# Mutating a nanobody against the cell fate regulator YlbF

The target was YlbF from Oscillospiraceae, of the YheA/YmcA/DUF963 family, possibly a single domain of it: MNVIELTRQLGKAIQEDERYKKYEAACALNDTDTEIQNEIGKFNQMRQDLSVEMRKPDKDADRLTTLDHDIKELYEKIMAMPKMVEYNEAKADIDALMKSVYYILQQSANGEDPETCPAQAPSGCSGSCSTCGGCG

The starting binder was a 119-residue nanobody: QVKLEESGGGLVQAGRSLRLSCAASEHTFSSYSNGWFRQAPGKERESVAVISNRLGRTSYADSVKGRFTISRDNAKKTLYLQMNSLKPEDTAVYYCAAIPGDPFGERSWGQGTQVTVSS

Predicted complex (target, then binder):
Amino acid sequence: MNVIELTRQLGKAIQEDERYKKYEAACALNDTDTEIQNEIGKFNQMRQDLSVEMRKPDKDADRLTTLDHDIKELYEKIMAMPKMVEYNEAKADIDALMKSVYYILQQSANGEDPETCPAQAPSGCSGSCSTCGGCG
Amino acid sequence: QVKLEESGGGLVQAGRSLRLSCAASEHTFSSYSNGWFRQAPGKERESVAVISNRLGRTSYADSVKGRFTISRDNAKKTLYLQMNSLKPEDTAVYYCAAIPGDPFGERSWGQGTQVTVSS
Repeated sequence: MNVIELTRQLGKAIQEDERYKKYEAACALNDTDTEIQNEIGKFNQMRQDLSVEMRKPDKDADRLTTLDHDIKELYEKIMAMPKMVEYNEAKADIDALMKSVYYILQQSANGEDPETCPAQAPSGCSGSCSTCGGCG
Repeated sequence: QVKLEESGGGLVQAGRSLRLSCAASEHTFSSYSNGWFRQAPGKERESVAVISNRLGRTSYADSVKGRFTISRDNAKKTLYLQMNSLKPEDTAVYYCAAIPGDPFGERSWGQGTQVTVSS
């Protein structure tokens, strides 16, 4: 079996993973929650109102400050809604899985043993891996 | 951006039906969830029905449950809203929307189609 065929099998395994299934379900629930969708609509309208005010030659500084405050407050309200919390947790889990998948593949391409290399970069690595131990 | 064009609006008597269509002019239709939203004069735009691009899950505003049905045809890149047992309260401009995967991402909207329900 060649590399492309194995990669297609990996893709299938990803879609069978409980993290992927949880993420798929959370996306569908979030997208179809009418309260969340209405609140996001209000958020986007306020951002548009702020943008319009910012473009005025005689822009009202108090209105800008109020809109900025209200946008931040609405954002925090939306982020606290239960289905949004569940969405963000599910997204973090699938993102972590994919990061590990990419890391193992990257290490393999760099000559490391894929059976023994860590599934993720060691703690303490910056944007440059010059300070990282053994992970390349 | 996804271009969306609504059609099928009009004036109908209460108790009758209308079918709205929304044609997407771009090839990325299947990567978006889709929805119908409506806005009556002096009111905020509200979600009416949404269909997820994942798992086929649908939802409806309480005010339209059992009367409205959302569906999509990915091959035709078309979203539908079947509106049965129409009431005067359903009078609004109806908008088709493409909903991005990022919840806070900018939505794409059509120009809207007027639905007017007379008593």

The site lay on the target's helices. The nanobody's CDR2 loop faced a stretch from target Glu24 to Thr32, where acidic side chains flank small alanines, while CDR3 reached a hydrophobic patch formed by target Phe43, Tyr75, Ile78, Met79 and Met84. Numbering runs sequentially along each chain and follows no antibody scheme.

All structures and binding changes here were computed, and none was measured. Each candidate was made from the best design so far, the parent sequence, and replaced it only if predicted to be better.

## Ser33Tyr and Leu55Gly

Ser33 in CDR1 hydrogen-bonded to target Asp31, and Leu55 in CDR2 rested against target Glu24 and Ala25. With both mutations made, recognition of the target was predicted to deteriorate sharply.

The candidate could not be placed reliably on the target. Tyrosine may have crowded a spot suited to a small hydroxyl, and glycine removes a packing side chain, but their effects could not be separated.

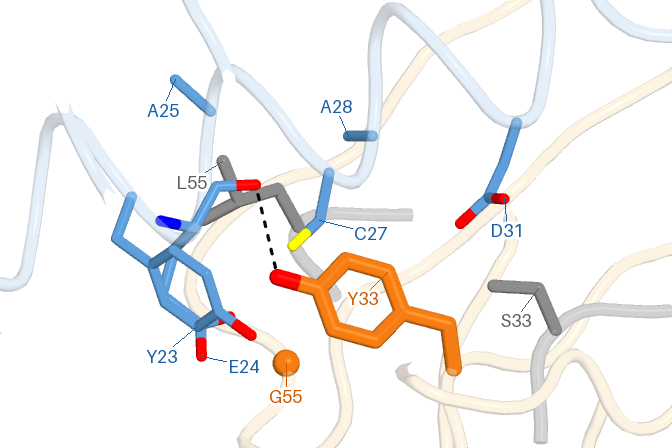
Ser33Tyr and Leu55Gly near target Glu24, Ala25 and Asp31, with old side chains in gray, new ones in orange and target residues in blue. Each close-up shows one of several predicted models, with close polar atoms joined by dashes; the text follows the consensus of the predictions, so the two can differ.

## Asn53Tyr

Asn53 in CDR2 only grazed target Asp31. The computed verdict on the Asn53Tyr variant was an impaired binder.

No dependable binding geometry emerged, so contacts could not explain the loss.

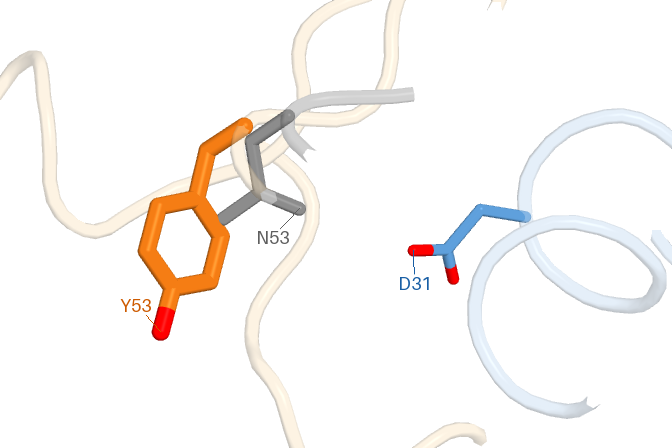
Asn53Tyr beside target Asp31.

## Ser33Asn

This candidate changed only Ser33, the hydrogen-bonding partner of target Asp31. Carrying Ser33Asn, the binder was expected to attach less firmly.

Asparagine scarcely reached Asp31, and binder Arg54 and Leu55 stopped packing against target Glu24. An amide can donate hydrogen bonds too, so serine's short reach probably mattered in this arrangement.

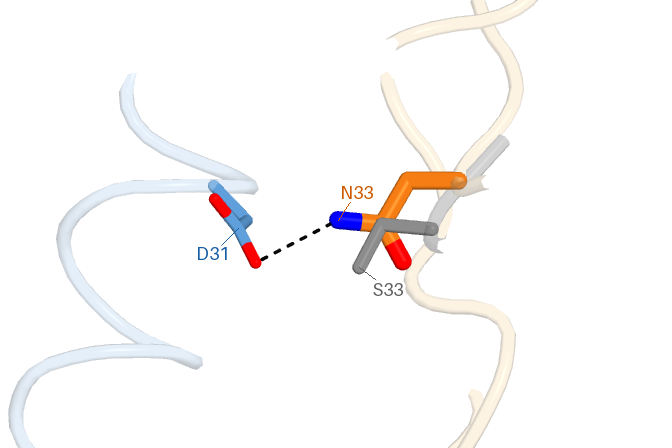
Ser33Asn beside target Asp31.

## Arg54Leu and Phe104Met

Arg54 in CDR2 formed a salt bridge with target Glu24 and touched Cys27, while Phe104 in CDR3 sat in the hydrophobic patch. With leucine and methionine in their places, modelled recognition deteriorated greatly.

The binder's position became uncertain. Losing the charge pair, the aromatic ring or both could have been responsible.

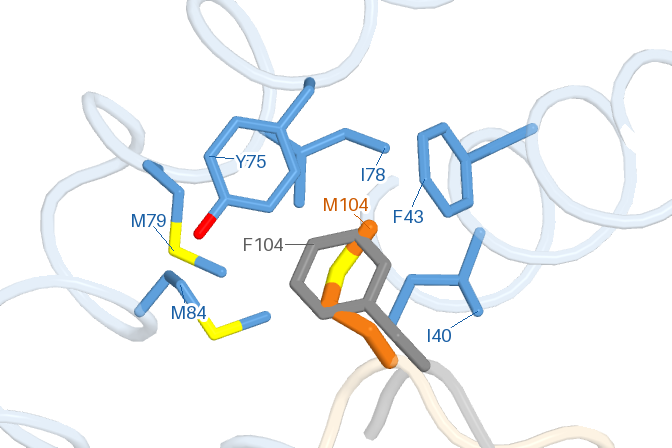
Phe104Met among target Ile40, Phe43, Tyr75, Ile78, Met79 and Met84.

## Phe104Ser

Here the binder's Phe104, which lay against the target's aromatic and methionine side chains, was mutated alone. For Phe104Ser, the prediction was a poorer binder.

Again there was no trustworthy model of the complex. A small polar side chain presumably could not cover the nonpolar surface as the ring had.

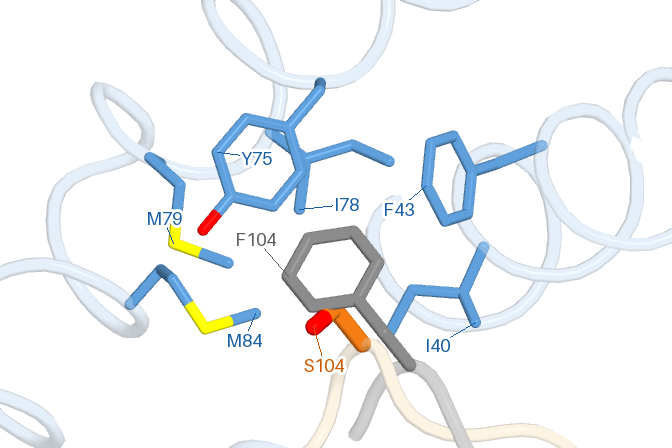
Phe104Ser with target Phe43, Tyr75, Ile78 and their neighbours.

## Asn53Arg

Binder Asn53, with its marginal contact to target Asp31, next became arginine. With this mutation the nanobody was predicted to hold the target more firmly, and the candidate became the parent sequence.

Arg53 formed a salt bridge with target Glu24. Its neighbour Arg54 stopped packing against that glutamate but kept its own salt bridge. A long, positive side chain apparently suited this acidic stretch in a way tyrosine had not.

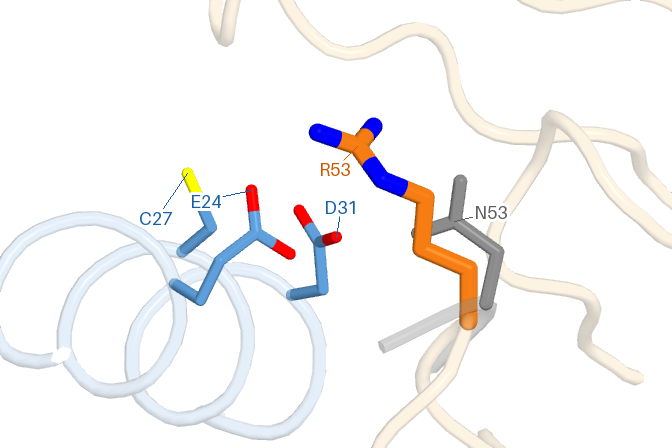
Asn53Arg with target Glu24, Cys27 and Asp31.

## Leu55Phe, Arg57Gln and Ser59Asp

In the new parent's CDR2, Leu55 touched target Ala28, Arg57 lay across Ala28, Leu29 and Thr32, and Ser59 hydrogen-bonded to the backbone of Thr32. When all three were mutated, predicted recognition deteriorated.

Phe55 packed against target Glu24 and Ala28, and Asp59 hydrogen-bonded to target Thr34. Gln57, however, only skimmed the surface arginine had covered, and framework Glu44 lost contact with target Lys42. Those losses, or the added negative charge near an acidic surface, may have outweighed the gains.

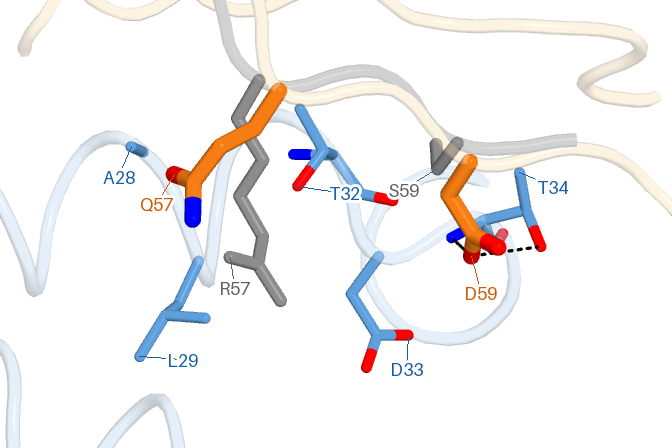
Ser59Asp and Arg57Gln along target Ala28, Leu29, Thr32, Asp33 and Thr34.

## Arg54Val, Arg57Ile and Ile99Leu

Binder Arg54 paired with target Glu24, Arg57 covered target Ala28, Leu29 and Thr32, and Ile99 in CDR3 brushed target Asp31 and Gln37. The computed verdict was an improved binder, and all three mutations were carried forward.

The nanobody shifted on the target. Val54 packed against target Gln15, Tyr20 and Glu24, with a backbone hydrogen bond to Glu24. Ile57 settled on target Glu24 and Ala25, and Leu99 on Asp31. Framework Ser47 gained a hydrogen bond to the backbone of target Asp31 and binder Val50 reached Ala28, while binder Ser33 let go of Asp31. Shorter nonpolar side chains may have let CDR2 sit more snugly along the helix, though no single mutation could be credited.

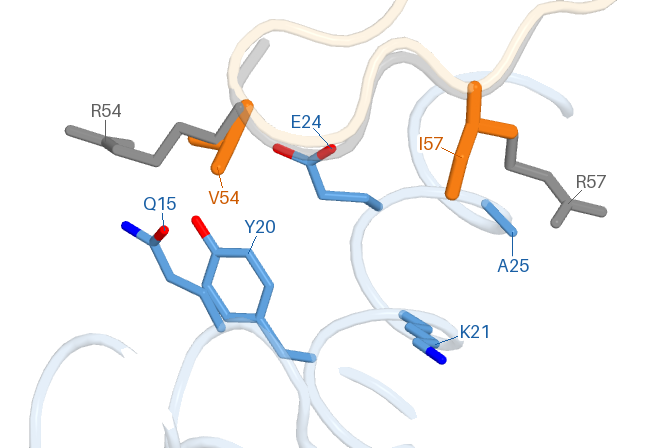
Arg57Ile and Arg54Val near target Gln15, Tyr20, Lys21, Glu24 and Ala25, with the old binder laid onto the new pose.

## Val54Arg

This mutation restored arginine where binder Val54 now met target Gln15, Tyr20 and Glu24. Carrying it, the binder was expected to attach about as firmly as before, so valine stayed.

Arginine also packed against Gln15 and Tyr20, kept the backbone hydrogen bond to Glu24 and hydrogen-bonded to Gln15. The position seemed tolerant, which suggested that valine itself was not essential to the preceding gain.

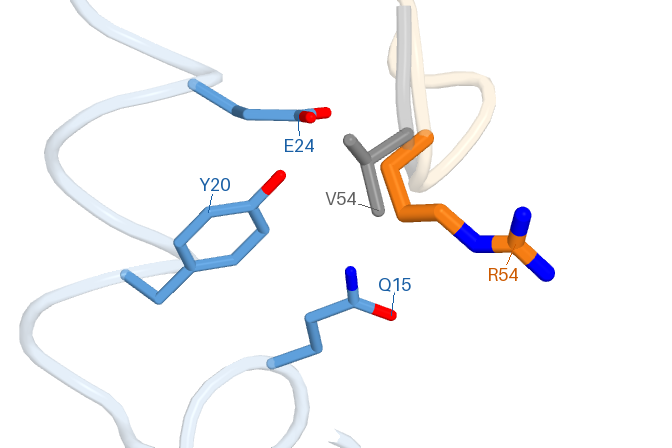
Val54Arg with target Gln15, Tyr20 and Glu24.

## Val50Thr

Val50 in CDR2 nestled against target Ala28, Asp31 and Thr32. With threonine substituted, recognition was predicted to decline.

Thr50 retained only Thr32. Binder Ser47 lost its hydrogen bond to target Asp31, and Val54 and Ser59 lost some packing, although Pro103 gained contact with target Asn30. Threonine is nearly valine's shape, with a hydroxyl replacing a methyl, so polarity was the likely problem.

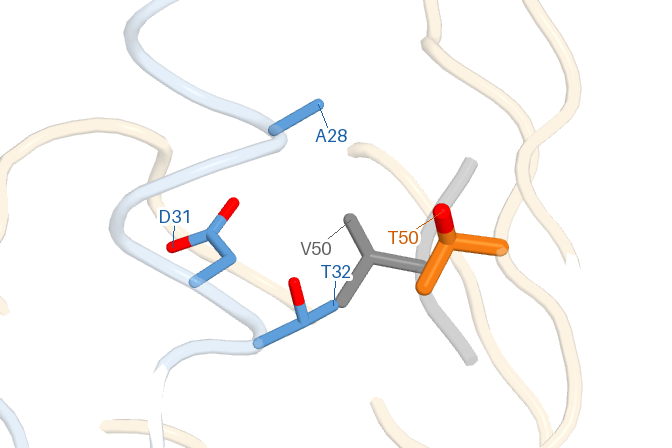
Val50Thr against target Ala28, Asp31 and Thr32.

## Phe104Trp and Arg107Thr

In CDR3, Phe104 now contacted target Ile40, Phe43, Tyr75, Ile78 and Met79, while Arg107 made a salt bridge with target Asp31 and a hydrogen bond to Gln37. The prediction for this variant was a severely impaired binder.

Tryptophan stayed in the patch, exchanging Met79 for Met84, and Thr107 made no lasting contact. The larger ring may have fitted less well, or the lost polar contacts may have dominated.

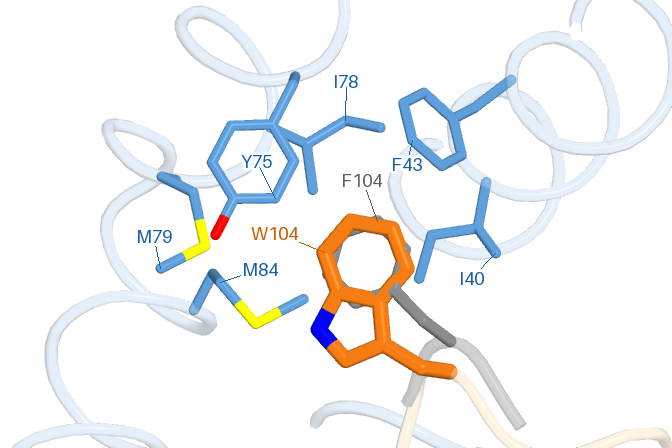
Phe104Trp among target Ile40, Phe43, Tyr75, Ile78, Met79 and Met84.

## Gly101Asp and Arg107Lys

Gly101 in CDR3 made a backbone hydrogen bond to target Tyr87, and binder Arg107 engaged target Asp31 and Gln37. Carrying both mutations, the binder was computed to attach more firmly, and it became the parent sequence.

Asp101 only lightly touched target Tyr23 and Tyr87. Lys107 kept the hydrogen bond to Gln37 without the salt bridge. These sparser contacts did not explain the improvement.

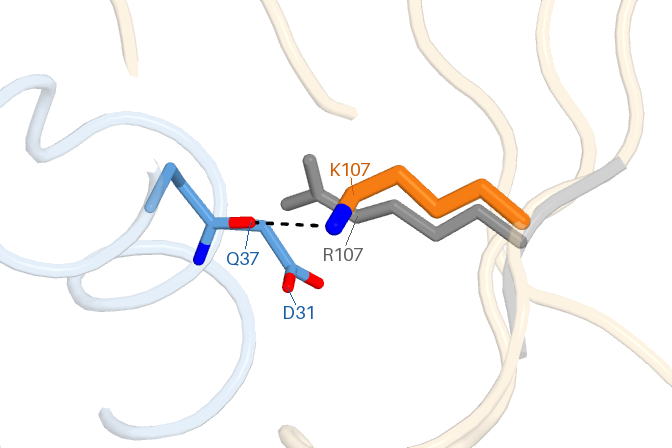
Arg107Lys with target Asp31 and Gln37.

## Val50Glu and Asp101Tyr

Binder Val50 sat against target Ala28, Asp31 and Thr32, whereas Asp101 lay at the fringe of target Tyr23 and Tyr87. Once both were mutated, predicted recognition fell steeply.

Tyr101 remained as peripheral as aspartate had been. Glu50 still packed against Ala28 and Asp31, but brought its negative charge close to that of Asp31. Repulsion was the plausible cause, although this mutation was not tested alone.

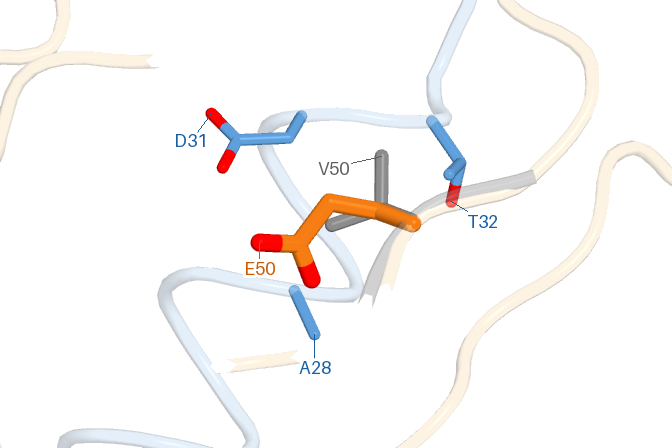
Val50Glu against target Ala28, Asp31 and Thr32.

## Leu55Phe, Gly56Lys and Asp101Asn

Binder Leu55 lay on target Tyr20, Lys21 and Glu24. Gly56 hardly met target Glu24, and Asp101 was similarly loose against target Tyr23 and Tyr87. The modelled verdict was a weaker binder.

Phe55 reached target Gln15 and Glu16 but gave up packing on Glu24, and Lys56 found no salt bridge. Asn101 packed against Tyr23 and made a backbone hydrogen bond to Tyr87. Elsewhere, binder Arg53 gained a hydrogen bond to target Tyr20, while Phe104 lost its backbone hydrogen bond to target Asn44. These mixed changes offered no clear cause.

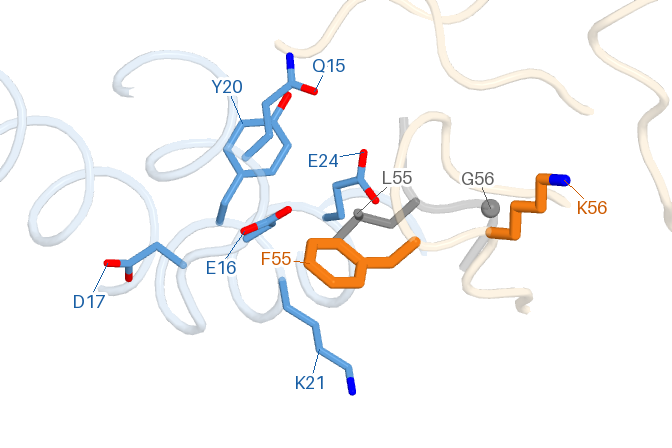
Leu55Phe and Gly56Lys near target Gln15, Glu16, Tyr20, Lys21 and Glu24.

## Ser52Arg, Val54Ser and Pro103Met

In CDR2, Ser52 hydrogen-bonded to target Glu24, and Val54 touched target Gln15, Tyr20 and Glu24. Pro103 in CDR3 rested on target Met84 and Tyr87. With all three mutations, the binder was predicted to attach with roughly equal firmness, and the parent sequence was kept.

Arg52 formed salt bridges with target Glu24 and Asp31, and Met103 extended to target Cys27 and Asn30. Ser54 hydrogen-bonded to Tyr20 but left Gln15 and Glu24, and binder Leu55 lost its backbone hydrogen bond to Glu24. Gains and losses may have cancelled.

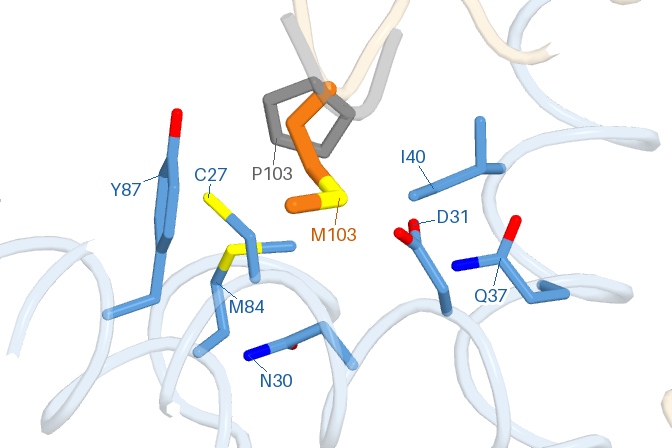
Pro103Met with target Cys27, Asn30, Met84, Tyr87 and nearby residues.

## Val50Trp, Val54Thr and Ile57Leu

Binder Val50 contacted target Ala28, Asp31 and Thr32, Val54 met target Gln15, Tyr20 and Glu24, and Ile57 covered target Glu24 and Ala25. With these mutations made, recognition was expected to deteriorate greatly.

Trp50 added contact with target Cys27 and a hydrogen bond to Asp31, but Thr54 made only a hydrogen bond to Tyr20, and Leu57 lost Ala25. Binder Ser47 and Leu55 also lost hydrogen bonds. The bulky indole may have pushed its neighbours off the helix, though the other mutations could have contributed.

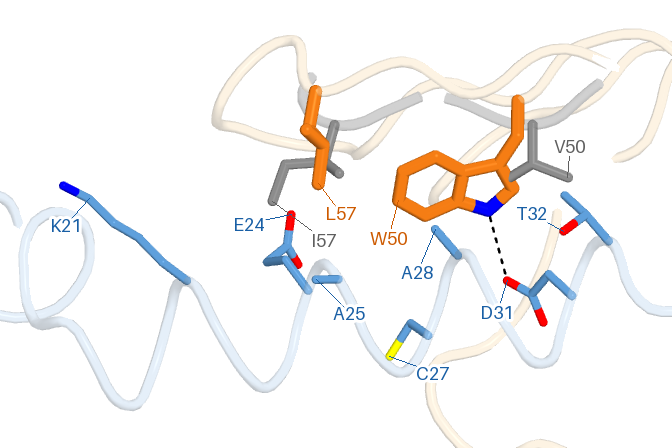
Val50Trp and Ile57Leu along target Glu24, Ala25, Cys27, Ala28, Asp31 and Thr32.

## The final design

The best design came from the Gly101Asp and Arg107Lys candidate, which also carried Asn53Arg, Arg54Val, Arg57Ile and Ile99Leu. It was predicted to be a far better binder than the start, with a confidently modelled interface.

Its sequence was: QVKLEESGGGLVQAGRSLRLSCAASEHTFSSYSNGWFRQAPGKERESVAVISRVLGITSYADSVKGRFTISRDNAKKTLYLQMNSLKPEDTAVYYCAALPDDPFGEKSWGQGTQVTVSS

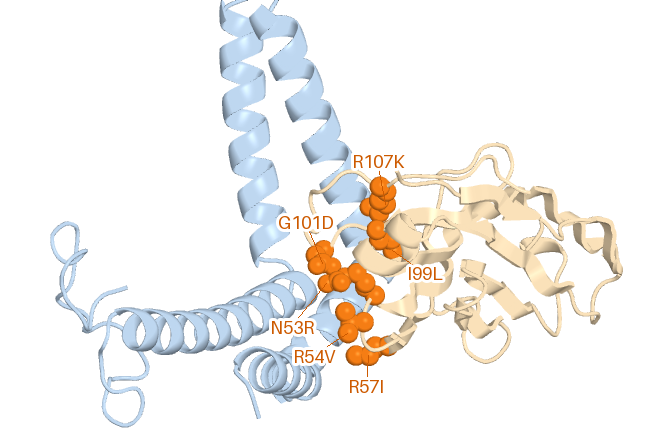
The whole final complex, with the target in pale blue, the binder in pale orange and side chains that differ from the start as orange spheres.

## What this target wants from a binder

The predictions favored phenylalanine at binder position 104, in the patch around target Phe43, Tyr75 and Ile78, with Pro103 alongside on Met84 and Tyr87. Serine at 104 was worse, and methionine and tryptophan appeared only in much poorer double mutants.

Along the helix bearing target Glu24 and Asp31, they favored a small nonpolar valine at binder position 50, accompanied by aliphatic Leu55, Ile57 and Leu99. Hydrogen bonds came from binder Ser47, Ser52 and Ser59 and the CDR2 backbone, while position 54 accepted valine or arginine. Arginine at 53 helped when introduced, although its salt bridge was not among the final contacts. At 107, a long basic side chain reached target Gln37.

The predictions argued against polar, acidic or bulky residues at binder position 50 and, in the starting arrangement, against enlarging Ser33. They also discouraged chasing new contacts at the expense of existing ones, since several candidates gained locally, lost packing or hydrogen bonds elsewhere and came out no better.